Mutating a minibinder against a Ruminococcus gnavus cupin protein

The target, a cupin domain-containing protein from Ruminococcus gnavus: MKKFYDDYTGYQLMSSSGIEVHLYKNSDLEEVETHRHDFFEIYCLLEGEVCFEADRYSHQLCKEDICLIPPGIRHSEKPKKGNYERVILWINPWYLNRLSTRKTNLAQCFVSAERGGYLFRADPSHRKLIISLLLEMIYETHEKEFGSDLLKDACLQRLLIFLNRCENLNTVKEKQNILVYCIVDI

The starting binder, 70 residues long: MSEKEKKKAENSARSAQNMFESSKERLKNVLEDADDEDDKEKIREQLEFAGRQFDRVGDWYEEFKEKFEK

Computed backbone of the complex, before any changes:
């Protein structure tokens, strides 16, 4: 799949609409200092090593780890030397609420994330789906084919529903090369 | 940082706070209709979250203004 990298600038205001999604790749990026913003963020590490801090928590992220950051939560990235690749999705709170229904509160995964230190770890198959949806949003942002706006929204809804169905599992078994599951209600 | 950016940030914060306030009102109605205590507890957690988010967005905007003006 073709990857469309954006230039990282540090700009922290949304320019639009409902969402912004960015794929970044840097070499030897210095620290992204502690900051916050008034929108939701989903961060996924694709390559490299990073110490990700959120509020009072500090995490050494592994490849494909995900952070769910509600508006106003201070966070920072301290990547190690070398390649550092991540996808970052920004979601306008009004837009997230507009997608939610009386029966379905899409923001619930962010509520749950606060209890887990804003770190979300799913089993490998679920991580592949999440990353695939994020990269599809990147593709639709750049290629602008028929229905790209709708397909990007469909990917967003699938992603949020999936994250909300997952329970964050303790990953102790992963250190011993044992598969660890996020239990998804069907 | 321009006046355009300040106004953009103000509108963004106001929109987000209005959303969290609206979410709280909706969740109160859902809570009244809930039967199961586990469901009620989840809804209360969502209500508390919406309240915290209202305050957090306000705090963010006040900090943003300080950077712009000081």
């Amino acid at each position: 799949m073709k990857k469309f990298y954006d230039d990282y600038t540090g700009y922290q205001l949304m320019s639009s609409s409902g969402i912004e999604v960015h794929l970044y790749k840097n070499s030897d990026l210095e620290e992204v200092e502690t900051h916050r913003h008034d929108f939701f963020e989903i961060y996924c590490l694709l390559e490299g090593e990073v110490c990700f801090e959120a509020d009072r928590y500090s995490h050494q992220l592994c490849k494909e780890d995900i952070c769910l950051i509600p508006p106003g939560i201070r966070h920072s990235e301290k990547p190690k030397k070398g390649n550092y690749e991540r996808v970052i999705l920004w979601i306008n709170p009004w837009y997230l609420n507009r997608l939610s229904t009386r029966k379905t509160n899409l923001a619930q995964c962010f509520v749950s994330a606060e209890r887990g230190g804003y770190l979300f770890r799913a089993d490998p198959s679920h991580r592949k789906l999440i990353i695939s949806l994020l990269l599809e949003m990147i593709y639709e942002t750049h290629e602008k084919e028929f229905g790209s706006d709708l397909l990007k929204d469909a990917c967003l809804q699938r992603l949020l529903i999936f994250l909300n169905r997952c329970e964050n599992l303790n990953t102790v078994k992963e250190k011993q090369n044992i598969l660890v599951y996020c239990i998804v209600d069907i | 940082m321009s006046e355009k950016e300040k106004k953009k940030a103000e509108n963004s914060a106001r929109s987000a706070q209005n959303m969290f306030e609206s979410s709280k009102e909706r969740l109160k109605n859902v809570l009244e209709d809930a039967d199961d205590e586990d469901d009620k507890e989840k809804i209360r957690e969502q209500l508390e979250f919406a309240g915290r988010q209202f305050d957090r967005v306000g705090d963010w905007y006040e900090e943003f203004k300080e950077k712009f003006e000081k």

The binder lays two helices across a site made mostly of target loops and helices. The site includes nonpolar residues (F40, P70, P71, P93, W94, F110, V111) and charged ones (R36, D38, R74, R102, E114, R115). All structures and binding outcomes here are computed, and none has been measured. Mutations are always in the binder, and each mutant is built from and compared with the best design so far.

What does E5A, early in helix 1, do? Predicted affinity rises, and the mutation is kept. E5 only grazes target Y11 and L13, and alanine still grazes L13. The contacts do not explain the gain, though shedding an unpaired charge beside a leucine may help.

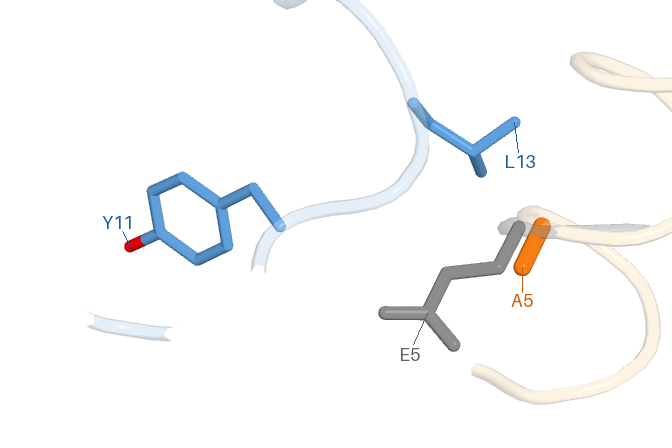
E5A beside target Y11 and L13, with the old side chain gray, the new one orange and target residues blue. Only one of the repeated predictions is pictured each time, with dashes for its possible hydrogen bonds; only those that persist from model to model count as bonds in the text.

How does D59E, in helix 2, fare? Predicted affinity is about the same, so D59 stays. A hydrogen bond from its backbone to target R36 gives way to a salt bridge from the longer glutamate, apparently an even trade.

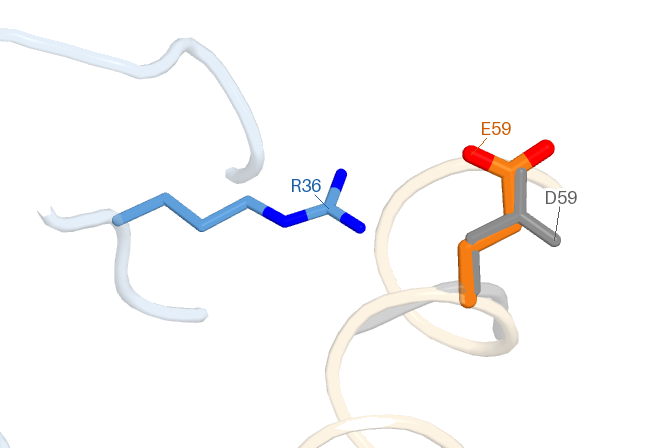
D59E beside target R36.

What happens with F20W and E45N, one in each helix? Predicted affinity falls. Tryptophan still rests on target F40, but asparagine reduces a salt bridge with target R115 to a hydrogen bond and leaves V111. Binder A16 and Q46 also lose packing against target P93 and Q108, respectively. Either mutation could be responsible.

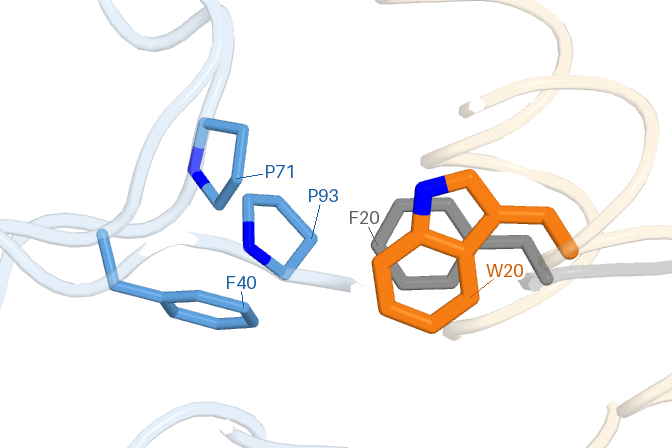
F20W with target F40, P71 and P93.

What about Q53I, midway along helix 2? The mutant has lower predicted affinity. Glutamine hydrogen-bonds to the backbone of target P71, whereas isoleucine can only pack there. Binder R56 and V57 gain packing, while D59 loses its bond to target R36. A polar partner for the P71 backbone seems worth more than the added nonpolar contact.

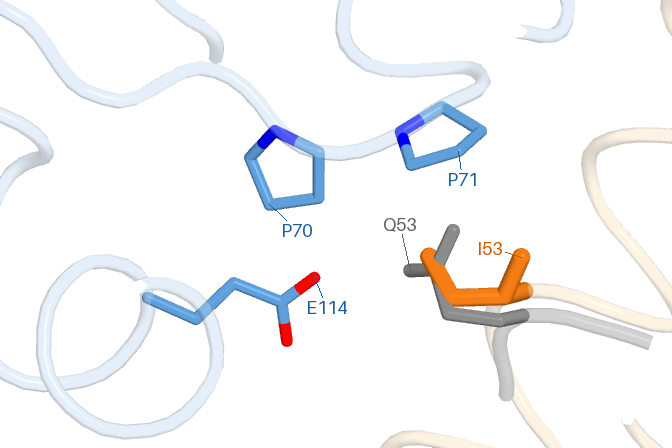
Q53I with target P70, P71 and E114.

How do A16W in helix 1 and F49W in helix 2 fare together? Predicted affinity falls steeply, and the mutant cannot be placed reliably on the target. Beforehand, A16 lies against target P93, and F49 against P70, F110 and V111. Tryptophan may be too bulky at either spot or both.

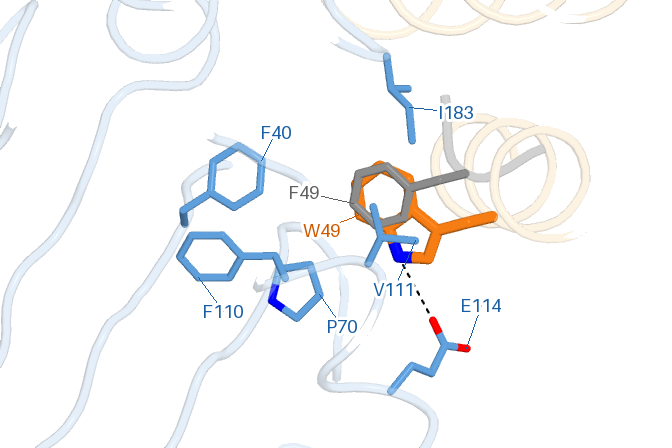
F49W with nearby target residues, including P70, F110 and V111.

What follows from pairing F20M with D59G? There is a large fall in predicted affinity. Methionine loses the ring's contact with target F40 and only brushes P71. Glycine keeps the backbone bond to target R36 but tends to destabilize helices. Both are plausible costs, and this mutant cannot separate them.

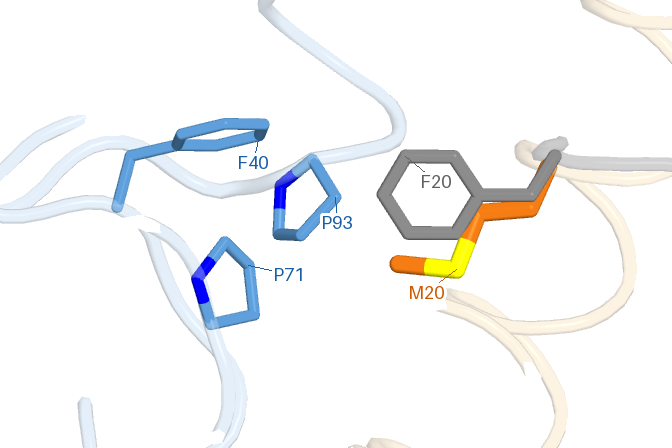
F20M with target F40, P71 and P93.

What does F49I do on its own? Predicted affinity falls, and the binder shifts on the target. Isoleucine keeps target V111 but trades P70 and F110 for E114 and R115. Binder Q46 loses its hydrogen bond to target N105, among other rearrangements. The shorter, branched side chain probably cannot fill the nonpolar patch as phenylalanine does.

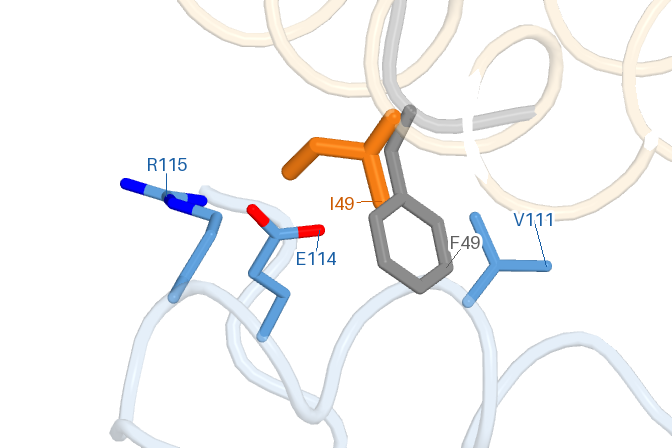
F49I with target V111, E114 and R115, the old binder laid onto the new pose.

And Q46H, one turn earlier in helix 2? Predicted affinity drops sharply. Glutamine hydrogen-bonds to and packs against both target N105 and Q108. Histidine keeps the bond to N105 and touches V111, but loses Q108. The flexible amide likely bridges these polar residues in a way the ring cannot.

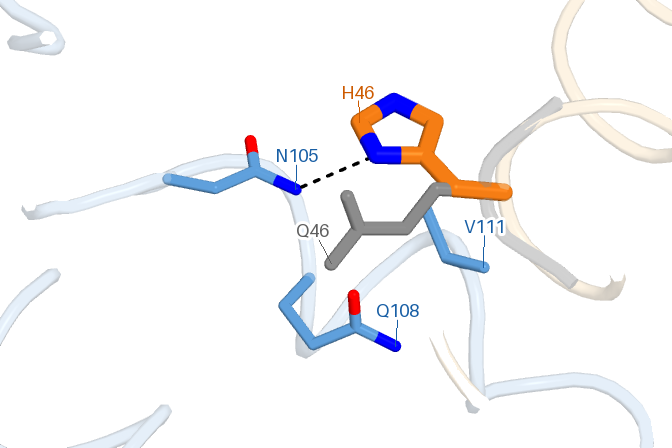
Q46H with target N105, Q108 and V111.

What comes of R26E in helix 1 with W60Y in helix 2? Predicted affinity rises, and both mutations join E5A in the best design so far. R26 hardly reaches target N97, whereas glutamate forms a salt bridge with R102. Tyrosine keeps tryptophan's packing on target R36, H37 and D38 but gives up L13. Elsewhere, binder S15 gains hydrogen bonds to target W94, and binder V30 settles against R102. Better charge matching and a slimmer ring could both contribute.

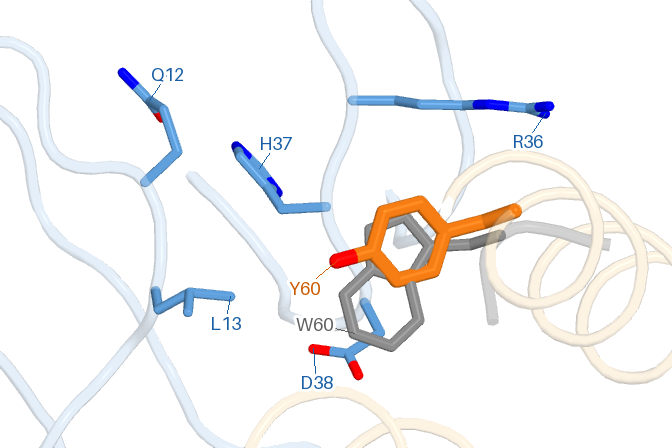
W60Y with nearby target residues, including L13, R36, H37 and D38.

What is the effect of A16F, in helix 1? Predicted affinity falls a long way. Alanine only skims target D38 and P93, while phenylalanine packs on both and on N92. However, binder S12 and A13 lose their hydrogen bonds to D38, and S15 loses its backbone bond to W94. The ring probably wedges this stretch of helix away from its polar partners.

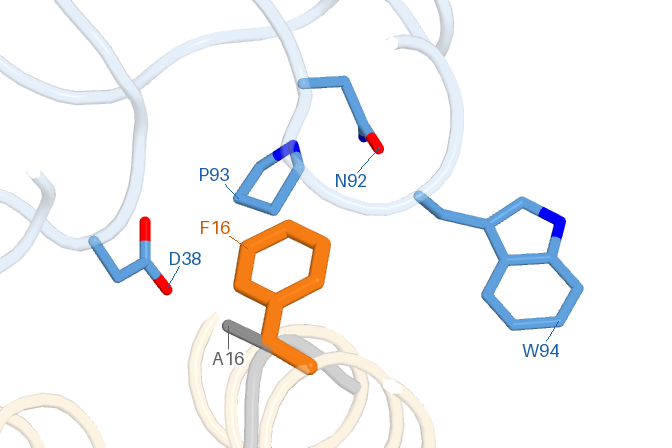
A16F with target D38, N92, P93 and W94.

How does F20M fare alongside V57E, in helix 2? Predicted affinity plunges, and no trustworthy binding arrangement emerges. The mutant removes a ring that rests on target F40 and P71, and puts an acid where valine lies just within reach of target D38 and P71. Lost packing, charge repulsion or both may be the cause.

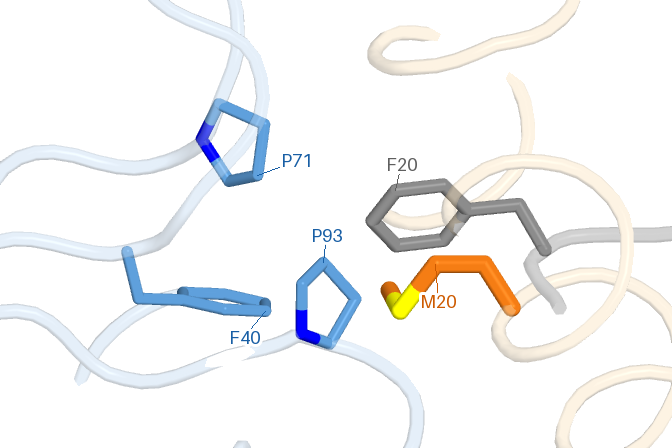
F20M with target F40, P71 and P93, the mutant laid onto the earlier design's pose.

What does E45A do in helix 2? Predicted affinity holds about steady, and E45 is retained. Alanine gives up the salt bridge with target R115 and makes only faint contact with V111. That bridge appears to add little here, as is common for charge pairs exposed to water.

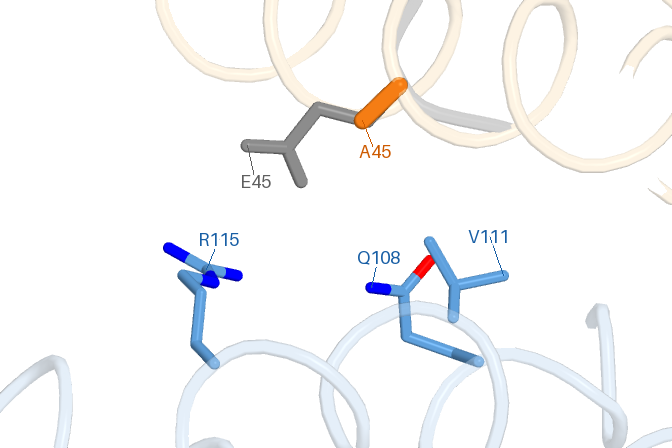
E45A with target Q108, V111 and R115.

What if A16F comes with D33E, late in helix 1? Predicted affinity falls. Glutamate preserves the salt bridge with target R102, and binder S23 gains a hydrogen bond to target N97. The same bonds to target D38 and W94 vanish as with A16F alone, which points to the ring as the likely cost.

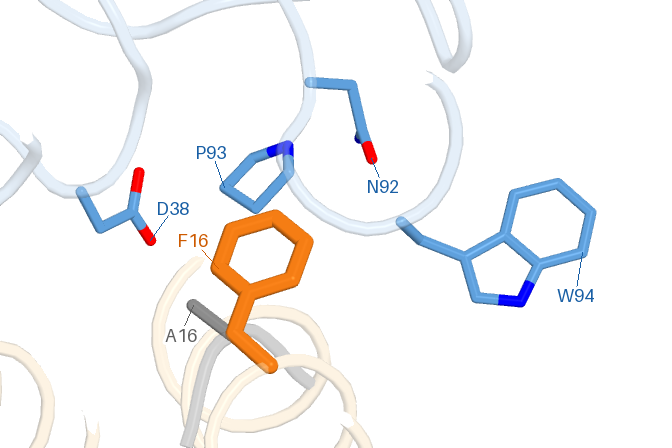
A16F, from the mutant with D33E, near target D38, N92, P93 and W94.

What if A16F comes with D59E? Predicted affinity is lower. E59 forms a salt bridge with target R36, and F16 packs on target D38, P93 and W94. Yet binder S12 and A13 again let go of D38, and binder F20 leaves target F40. Crowding at position 16 seems to outweigh the new contacts.

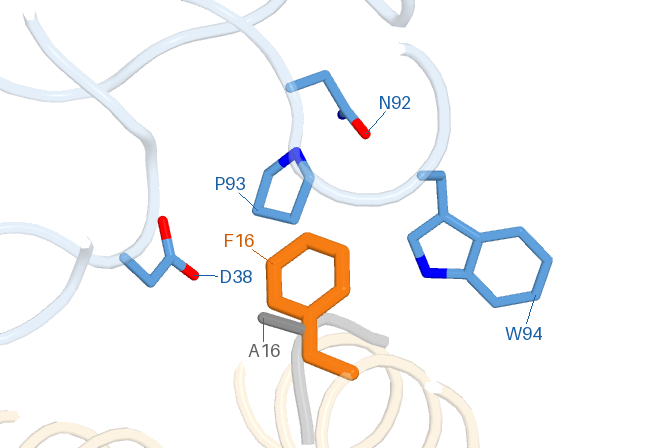
A16F, from the mutant with D59E, near target D38, N92, P93 and W94.

How do A9M in helix 1 and E45Y in helix 2 turn out? Predicted affinity falls heavily, and the binder's placement becomes uncertain. A9 sits close to target L13 and D38, and E45 pairs with target R115. Since E45A removes that bridge at little predicted cost, added bulk at one or both positions is the likelier cause.

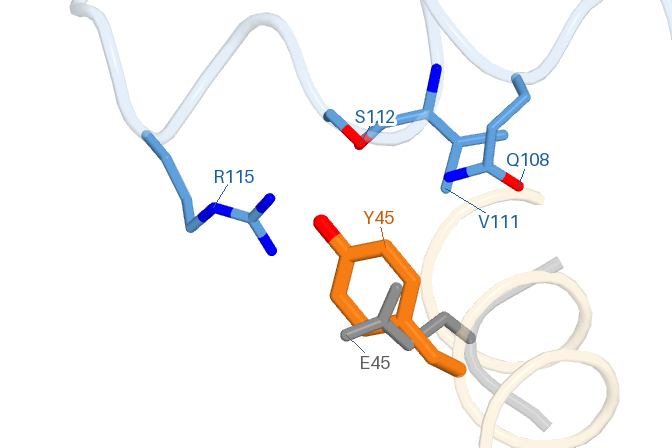
E45Y with target Q108, V111, S112 and R115, the mutant laid onto the earlier design's pose.

What happens when Y60W restores tryptophan while E26 remains? Predicted affinity falls, so tyrosine stays. Tryptophan regains target L13 and hydrogen-bonds to the backbone of R36, but binder S15 loses its bonds to target W94. This isolates tyrosine as the preferred residue when E26 is present, perhaps because the smaller ring lets helix 1 sit closer to W94.

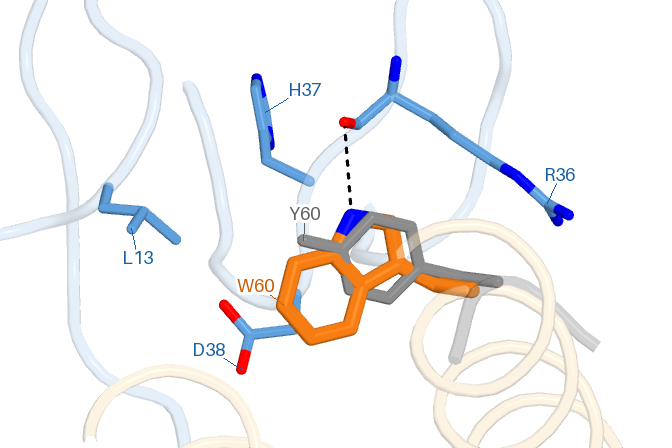
Y60W with target L13, R36, H37 and D38.

The best design overall carries E5A, R26E and W60Y, with higher predicted affinity than the start and a confidently modelled interface: MSEKAKKKAENSARSAQNMFESSKEELKNVLEDADDEDDKEKIREQLEFAGRQFDRVGDYYEEFKEKFEK

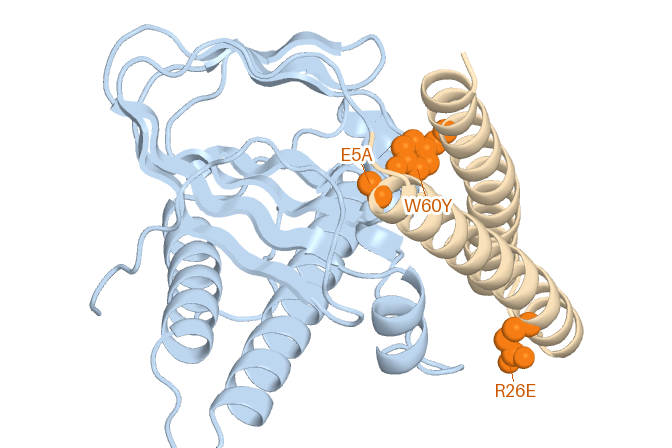
The final complex, with the target pale blue, the binder pale orange and side chains that differ from the start as orange spheres.

For this target, the predictions favor phenylalanine at binder position 49 against target P70, F110 and V111, and tyrosine at 60 against R36, H37 and D38. They favor glutamines at 46, bonding to target N105 and Q108, and at 53, bonding to the P71 backbone. Position 16 does best small, apparently letting binder S12, A13 and S15 reach target D38 and W94, and alanine is preferred over glutamate at 5. Phenylalanine at 20, against target F40 and P71, and acids at 26 and 33, facing R102, look worth keeping, though none is tested alone. Salt bridges from 45 and 59 seem optional. The predictions argue against bulk at 16, isoleucine at 49 or 53, histidine at 46 and, more broadly, extra packing that comes at the expense of hydrogen bonds.